Student: Here is the starting antibody Fv: VH: QVQLVQSGAEVKKPGSSVKVSCKASGYNIKYYSMHWVRQAPGQGLEWIGYIFLVMGATEYNQKFKDKATITADESTNTAYMELSSLRSEDTAVYYCARINLNSGYWGQGTLVTVSS VL: DIQMTQSPSTLSASVGDRVTITCSASSSVIAIHWYQQKPGKAPKLLIYTNSNLASGVPARFSGSGSGTEFTLTISSLQPDDFATYYCHQVSDAPFTFGQGTKVEVK

Its target is a Replication factor A C-terminal domain-containing protein from Neocallimastigaceae: MPITKIRNILSSKQIPNKYRCRVKVVDYMPRKFENFTRPYCTICKKTFDKVKDHEPVCVRCEASGNKIKYAFLFSLLVEDDGKHFLPIIIFEIGKLWKFGTKHYYIDKEKVIGGSKTTLCGNYFDVCIERYKTKQGIRQKVFDTRLI

Folding the sequences together gives this model.
């Protein structure tokens, strides 16, 4: 799959479509890494807000325990030429963080740390799917290991 | 070249408000978060909050959430911060700054003096 | 909120000295910036994301550290380096600053 420049992705009328890009991370959301994950109800197939210091219980069906997983849900802002930018969404169910306790999902030092091998310090390849929603055009990461 | 030019110094009475502008050139403010930072005379730097237009986000330091309102206008490439209910303790230099993981560009600062 | 504590608060040094400034975080942070500020001027970025030298900054400046402990080093102090230095954690809002370290002539 050849590399596509962000400027050409933004100008394309072909939606949905899939691209391979070579990009660098310049920013992220949310602004707390603990909020990169949300509890996910496998019955309702939706994320929900966690309640501090409590085991997660689905707000819709009251499922708990092994019916609840954690999902990555966060965004990176990426660029390839310093002039064109693309927000990309990471949504992945059931992954764990590399560090900490039982909720590991992504090595955040490799995403935003000070090393030249980090996603913010170096260009890397990412596969994205560009698609239309009721809220507008979105890009999500697929078939890419960010670590 | 990236440049942030702020509005001029202000002298204000207690209880009034002030709106400081920060005009960006050399880049599009939509794609970079714009931060506001204050420095009281002889004191260190204190983070107020930011606006990040492309992500639809505005966040504040809890200390300033009832004091500061941060906005931006994409059409003029300009960010704003309004300070309300001014008190003498709000006397400071206020900076806008474009800060992300690999950059930190600062405006020249705006002195706001609050005196009776 | 993550507090950033710099040490020392004030440092007297001579031209040619090796200067080391530390910044301690109250909990683990991933990314910090270091700034230089001279009186009446805006802060200037020296080091971004722990150890990366900003464009146009002399090679005598370096940054290191991870987790809760970070260091700014000036390998051979020059007359232009007498200033106040701040660390700034940029990974988790609120994005707090250290209290500053003034480097002055001895």
């Amino acid at each position: 799959m050849p590399i596509t420049k962000i400027r050409n992705i933004l100008s394309s009328k072909q939606i949905p479509n899939k691209y391979r890009c070579r990009v660098k991370v310049v920013d992220y959301m949310p602004r707390k890494f603990e909020n990169f994950t949300r509890p996910y109800c496998t019955i309702c197939k939706k994320t929900f807000d966690k309640v501090k210091d409590h085991e997660p219980v689905c707000v819709r069906c009251e499922a708990s325990g092994n019916k609840i997983k954690y999902a990555f849900l966060f965004s990176l802002l990426v660029e390839d030429d310093g002039k064109h930018f693309l927000p990309i969404i990471i949504f992945e169910i059931g992954k764990l963080w590399k560090f900490g306790t039982k909720h590991y999902y992504i090595d955040k030092e490799k995403v935003i740390g000070g090393s030249k091998t980090t996603l913010c310090g170096n260009y890397f390849d990412v596969c994205i799917e560009r698609y239309k929603t009721k809220q507008g055009i979105r890009q999500k990461v697929f078939d890419t290991r960010l670590i | 070249q990236v440049q942030l030019v702020q509005s001029g110094a202000e002298v204000k009475k207690p209880g009034s408000s002030v709106k400081v502008s920060c005009k960006a050139s050399g880049y599009n403010i939509k794609y970079y978060s714009m931060h506001w930072v204050r420095q009281a005379p002889g004191q260190g730097l204190e983070w107020i909050g930011y606006i990040f237009l492309v992500m639809g986000a505005t966040e504040y330091n809890q200390k300033f959430k009832d004091k500061a309102t941060i906005t931006a206008d994409e059409s003029t490439n300009t960010a704003y911060m309004e300070l309300s209910s001014l008190r003498s303790e709000d006397t400071a230099v206020y900076y806008c700054a474009r800060i992300n993981l690999n950059s930190g560009y600062w405006g020249q600062g705006t002195l706001v003096t609050v005196s009776s | 909120d993550i507090q950033m504590t710099q040490s020392p608060s004030t440092l007297s040094a001579s031209v040619g000295d090796r200067v080391t400034i530390t910044c301690s975080a109250s909990s683990s942070v991933i990314a910090i910036h270091w700034y230089q500020q001279k009186p009446g001027k805006a802060p200037k970025l020296l080091i971004y994301t722990n150890s990366n030298l900003a464009s146009g900054v002399p090679a005598r400046f370096s940054g290191s550290g991870s987790g809760t402990e970070f260091t700014l080093t000036i390998s051979s102090l020059q007359p232009d380096d007498f200033a106040t230095y701040y660390c700034h954690q940029v990974s988790d809002a609120p994005f707090t600053f250290g209290q500053g370290t003034k480097v002055e002539v001895k």

How does the antibody sit?

Tutor: All structures and binding effects here are computed, with nothing measured. Numbering runs sequentially along each chain. Heavy-chain CDR-H2 covers target Asp27, Met29, Arg31 and Leu77, CDR-H1 rests on Phe85, and CDR-H3 reaches Tyr28 and Cys120. Light-chain CDR-L3 hydrogen-bonds along the target stretch from Tyr28 to Phe33. Each variant is compared with the template, the best design so far.

Student: What does heavy-chain Phe52→Ile do? The ring lies against target Asp27, Met29, Arg31 and Leu77.

Tutor: It scores below the template. Isoleucine loses Met29 and only grazes the others, while heavy-chain Met55 leaves target Pro87. A smaller, branched side chain probably cannot cover this broad patch.

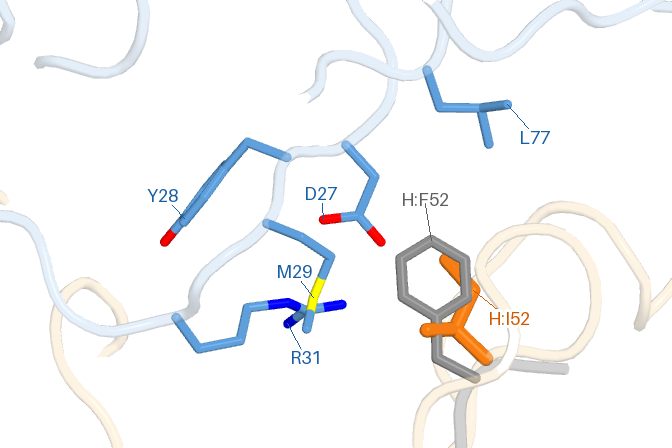
Heavy-chain Phe52→Ile beside target Asp27, Met29, Arg31 and Leu77, with the old side chain gray, the new one orange and target residues blue. Dashes in these pictures mark polar contacts in a single prediction; the description keeps to bonds found in a majority of the models.

Student: And heavy-chain Phe52→Asp with Tyr31→Phe, where the tyrosine rests on target Phe85?

Tutor: The calculation disfavors the pair. The antibody shifts, leaving Asp52 against target Met29 alone and Phe31 on Pro87. Heavy-chain Ser33 loses its hydrogen bond to target Arg31. Those lost contacts may outweigh the new ones.

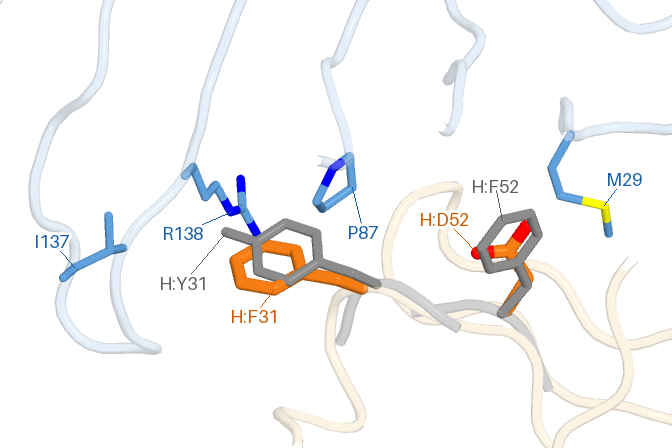
Heavy-chain Phe52→Asp and Tyr31→Phe near target Met29 and Pro87, with the old binder laid onto the new pose.

Student: Light-chain Ser91 touches target Phe33, and its backbone bonds to Tyr28. What about Ser91→Lys?

Tutor: That scores below the template. Both contacts survive, but the new positive charge sits near target Lys108, so repulsion is a plausible cost.

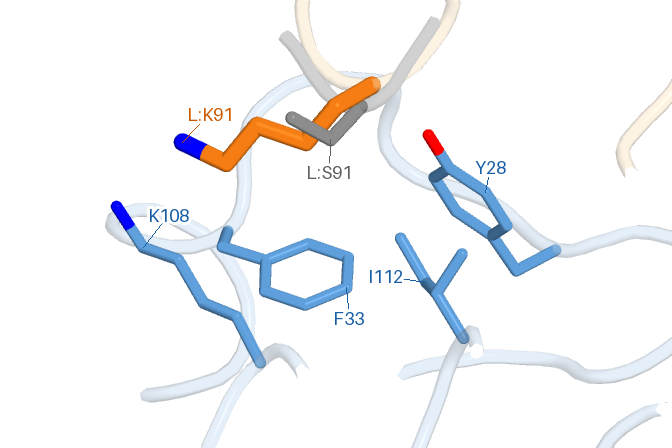
Light-chain Ser91→Lys with target Tyr28, Phe33 and Lys108.

Student: Suppose the heavy chain takes Tyr31→Phe, Tyr32→Phe and Leu101→Glu. Both tyrosines touch target Phe85, and the leucine meets Tyr28 and Cys120.

Tutor: The variant scores about level, so the template stays. Both rings still reach Phe85, suggesting the hydroxyls matter little. Glu101 gives up Cys120 but hydrogen-bonds to Tyr28, perhaps an even trade.

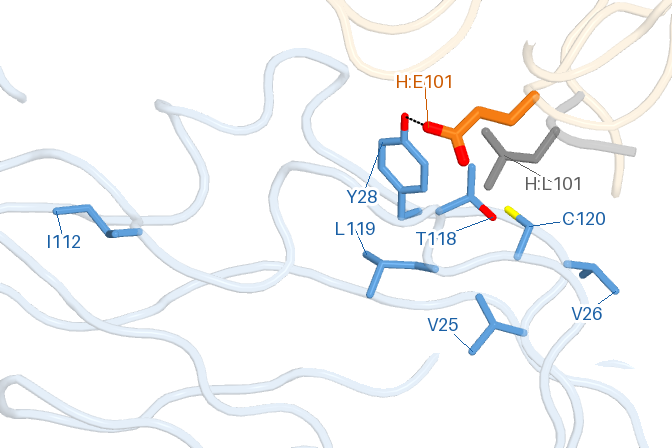
Heavy-chain Leu101→Glu near target Tyr28 and Cys120.

Student: What about heavy-chain Tyr32→Ser and Phe52→Tyr, with light-chain Thr49→Leu? The original residues contact target Phe85, the Met29 patch and Gly114, respectively.

Tutor: Together they are disfavored. Tyr52 hydrogen-bonds to target Asp27 but loses Arg31, Leu49 reaches Cys120, and Ser32 has no lasting contact. Removing the ring from Phe85 may hurt, though it isn't tested alone.

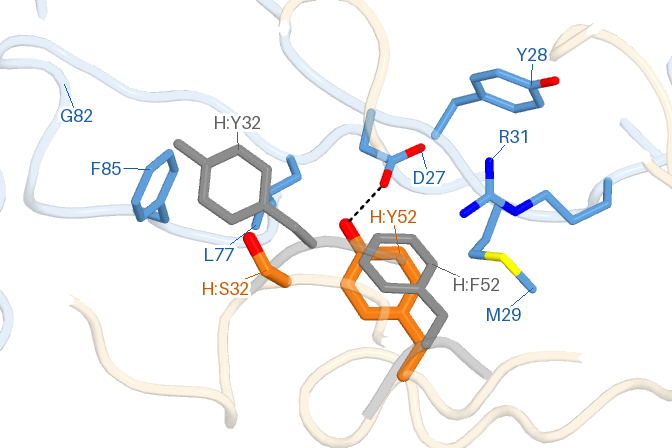
Heavy-chain Phe52→Tyr and Tyr32→Ser with target Asp27, Met29, Leu77 and Phe85.

Student: Light-chain Ile30 just brushes target Ile112 and Gly113. How does Ile30→Leu fare with heavy-chain Tyr32→Phe and Phe52→Asp?

Tutor: It scores below the template. Leu30 settles against target Lys108, Glu109 and Ile112, and Phe32 adds Leu77. However, Asp52 keeps only Met29, and heavy-chain Val54 and Met55 leave Leu77. Thinner CDR-H2 packing may be responsible.

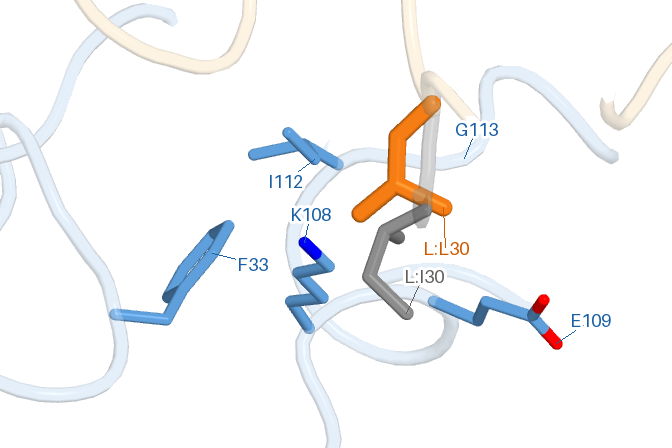
Light-chain Ile30→Leu near target Lys108, Glu109 and Ile112.

Student: And light-chain Asn50→Thr with Asp92→Phe? The asparagine skims target Gly114, and the aspartate bonds to the backbone of Phe33.

Tutor: The calculation disfavors this variant. Thr50 makes no regular contact, and Phe92 leans on Phe33 without the hydrogen bond. Light-chain Ala93 also loses its bond to target Lys32. Ring packing seems a poor replacement for those polar links.

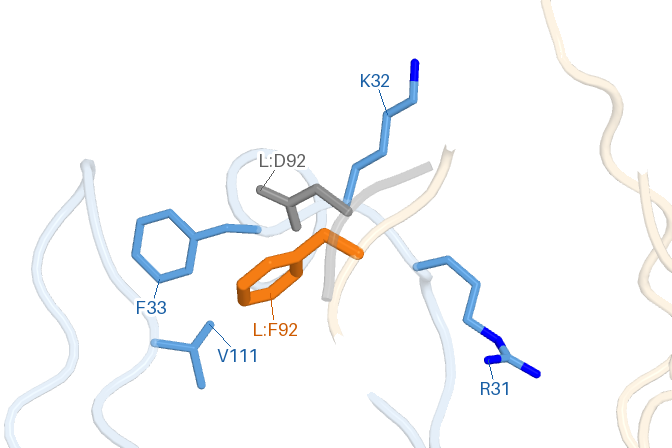
Light-chain Asp92→Phe beside target Lys32 and Phe33.

Student: Take heavy-chain Phe52→Glu and Asn100→Arg, plus light-chain Ile30→Thr. Asn100 lightly touches target Val26 and Asp27.

Tutor: This scores far below the template. No reliable binding arrangement emerges, so contacts cannot explain it. Glutamate near target Asp27 could be repelled, but that is conjecture.

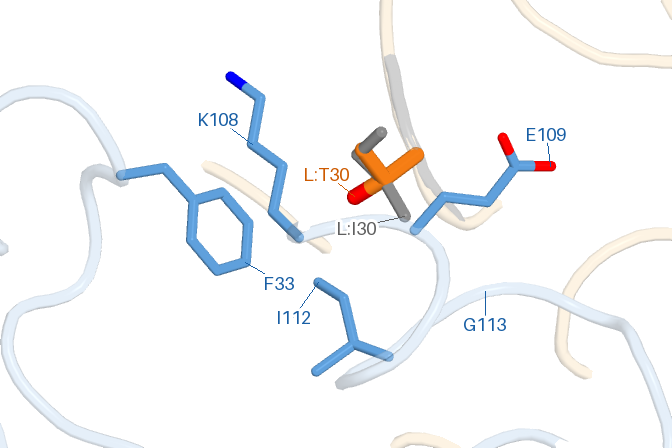
Light-chain Ile30→Thr near target Lys108 and Ile112, with the variant laid onto the earlier design's pose.

Student: What of light-chain Ser91→Asp and Asp92→Asn, at the positions bonding to target Tyr28 and Phe33?

Tutor: The pair is disfavored. Both hydrogen bonds persist, and Asp91 forms a salt bridge with target Lys108, though it stops packing against Phe33. Since lysine at 91 also loses that comparison, the position may simply suit a small neutral residue, but the substitution at 92 clouds this.

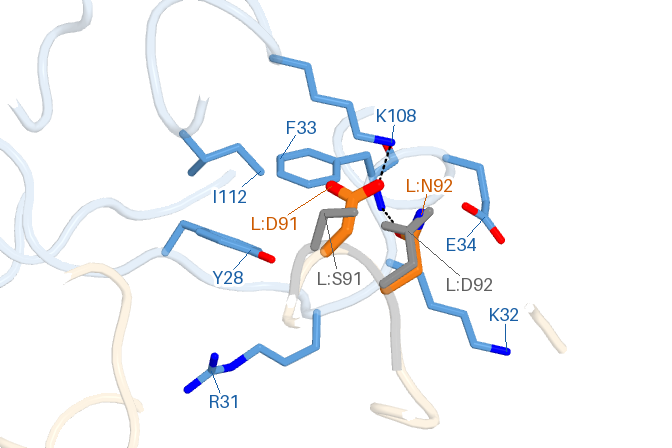
Light-chain Ser91→Asp and Asp92→Asn with target Tyr28, Phe33 and Lys108.

Student: Light-chain Phe95 lies against target Arg31. What if Phe95→Trp accompanies heavy-chain Phe52→Tyr and Leu101→Thr?

Tutor: The variant scores below the template. Trp95 keeps Arg31, but the antibody moves. Tyr52 touches target Met29 and bonds to Ser75, while Thr101 trades Tyr28 and Cys120 for a bond to the Val26 backbone. The new bonds may not repay the lost packing.

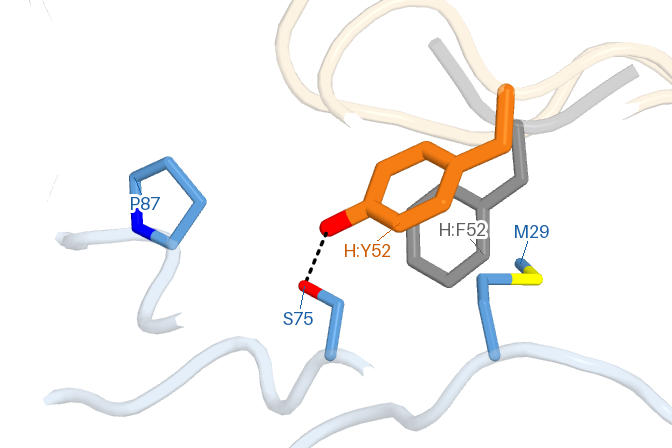
Heavy-chain Phe52→Tyr with target Met29, Ser75 and Pro87, the old binder laid onto the new pose.

Student: And heavy-chain Phe52→Gly with light-chain Asn50→Gln, changing the ring on target Met29 and the residue near Gly114?

Tutor: The calculation strongly disfavors it and finds no trustworthy pose. Glycine removes the side chain and adds flexibility, which could undermine CDR-H2, but there are no contacts to confirm this.

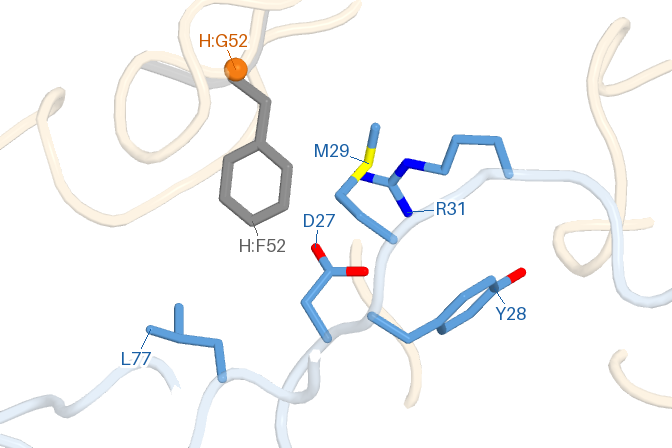
Heavy-chain Phe52→Gly near target Asp27, Met29, Arg31 and Leu77, with the variant laid onto the earlier design's pose.

Student: Heavy-chain Asn102 hardly reaches target Lys24 and Val26. What does Asn102→Tyr do?

Tutor: It scores above the template and takes its place. Tyrosine packs against target Cys120 and Gly121 and hydrogen-bonds to the backbones of Val25 and Gly121. A long ring with a polar tip apparently fills space that asparagine leaves unused. Elsewhere, light-chain Asp92 gains a salt bridge to target Lys108, while heavy-chain Leu101 leaves Tyr28.

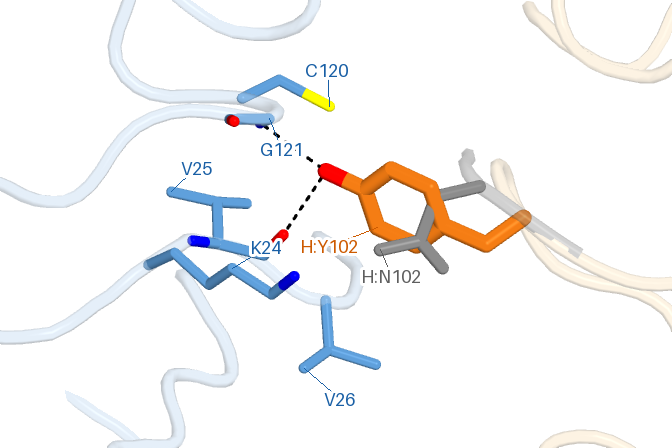
Heavy-chain Asn102→Tyr with target Val25, Cys120 and Gly121.

Student: With Tyr102 in place, what about heavy-chain Gly56→Pro? The glycine makes no consistent target contact.

Tutor: That is disfavored. Proline makes none either, yet heavy-chain Met55 loses target Pro87, and Tyr102 stops packing on Gly121. Proline's restricted backbone may distort the CDR-H2 turn.

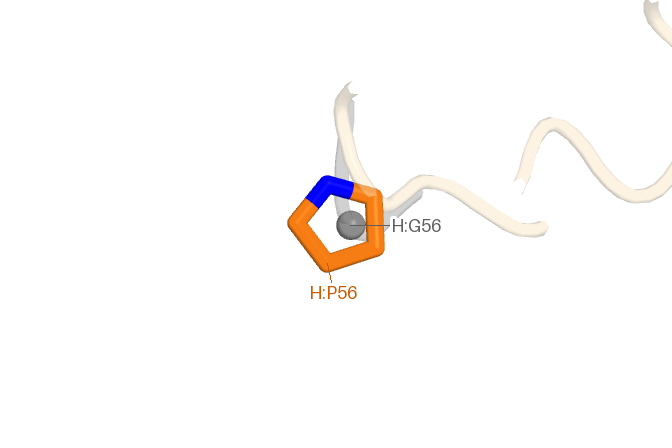
Heavy-chain Gly56→Pro, with no target residue close enough to be drawn.

Student: Consider light-chain Val29→Ala, Ala93→Ser and Phe95→Leu. Val29 has no stable target contact, Ala93's backbone bonds to target Arg31 and Lys32, and Phe95 rests on Arg31.

Tutor: The calculation favors this variant, which becomes the template. Ser93 keeps those bonds and adds one from its hydroxyl to the Arg31 backbone. Ala29 stays clear of the target, Leu95 only grazes Arg31, and heavy-chain Phe52 loses its Arg31 contact. The added bond may help, but no substitution is isolated.

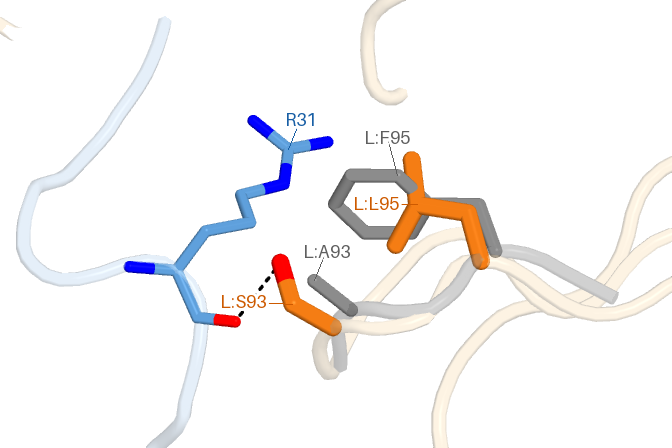
Light-chain Ala93→Ser and Phe95→Leu beside target Arg31.

Student: How about light-chain Ile30→Leu, Ala31→Leu and Asp92→Ser? Ile30 now meets target Lys108 and Ile112, Ala31 brushes Ile112, and Asp92 touches Lys32 and bonds to the Phe33 backbone.

Tutor: It scores far below the template. Leu30 contacts target Phe33, Glu109 and Ile112, and Leu31 reaches Ile112 and Gly113. Ser92 touches Phe33 without the hydrogen bond. Losing that bond and the charge, or crowding CDR-L1, could explain the drop.

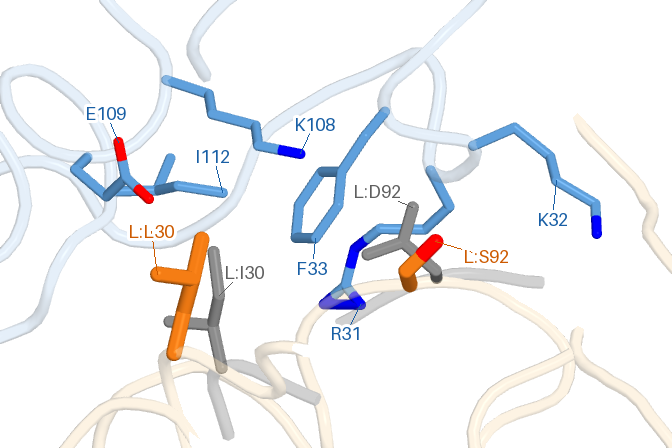
Light-chain Asp92→Ser and Ile30→Leu with target Phe33, Lys108 and Ile112.

Student: And heavy-chain Phe52→Asp with light-chain Ile30→Gly? The ring now covers target Asp27, Met29 and Leu77, and the isoleucine sits against Lys108 and Ile112.

Tutor: This pair scores above the template and is carried forward. Asp52 keeps only Met29, and Gly30 scarcely touches Lys108 and Ile112. The antibody repositions: heavy-chain Tyr31 and Tyr32 leave target Phe85 for Pro87 and Leu77, and heavy-chain Tyr50 bonds to the Arg31 backbone. Asp52 appears in disfavored variants earlier, so its effect seems to depend on context. Perhaps Gly30 makes room for the shift.

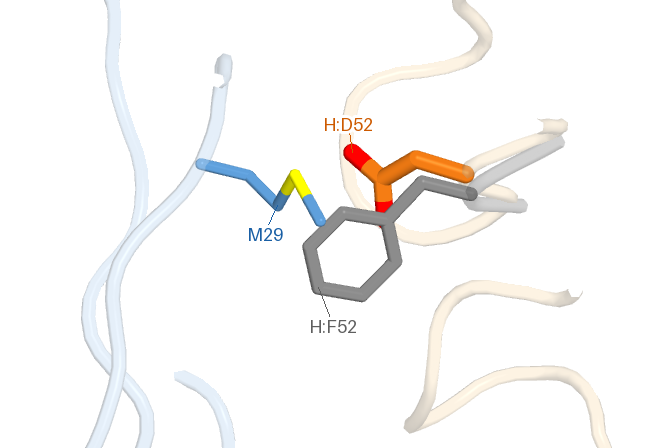
Heavy-chain Phe52→Asp beside target Met29, with the old binder laid onto the new pose.

Student: Which design is best overall?

Tutor: That last variant, which scores far above the start and has a confidently predicted interface. It carries heavy-chain Phe52→Asp and Asn102→Tyr, with light-chain Val29→Ala, Ile30→Gly, Ala93→Ser and Phe95→Leu: VH: QVQLVQSGAEVKKPGSSVKVSCKASGYNIKYYSMHWVRQAPGQGLEWIGYIDLVMGATEYNQKFKDKATITADESTNTAYMELSSLRSEDTAVYYCARINLYSGYWGQGTLVTVSS VL: DIQMTQSPSTLSASVGDRVTITCSASSSAGAIHWYQQKPGKAPKLLIYTNSNLASGVPARFSGSGSGTEFTLTISSLQPDDFATYYCHQVSDSPLTFGQGTKVEVK

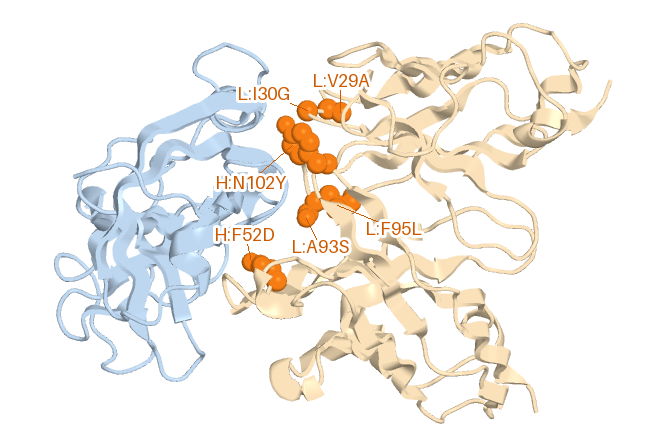
The whole final complex, with the target pale blue, the binder pale orange and side chains that differ from the start as orange spheres.

Student: So what does this target want from a binder?

Tutor: The predictions favor hydrogen bonds along the target stretch from Tyr28 to Phe33, with packing alongside. In the light chain, that means Ser91 bonding through its backbone to target Tyr28, acidic Asp92 pairing with Lys108, and small Ser93 against Arg31.

In the heavy chain, they favor the rings of Tyr31, Tyr32 and Tyr50 on target Pro87, Leu77 and Met29, respectively, and nonpolar Met55 and Leu101 reaching Leu73 and Tyr28. Tyrosine at heavy-chain 102 is the only gain traced to a single substitution, although in the final pose it rests on target Val26. Heavy-chain 52 suits phenylalanine in the starting pose, while aspartate is favored only alongside light-chain Gly30 on the later template.

The calculations argue against lysine at light-chain 91, proline at heavy-chain 56 and isoleucine at heavy-chain 52. Every variant replacing light-chain Asp92 is also disfavored, as is every one with leucine at light-chain 30, though always with other substitutions present.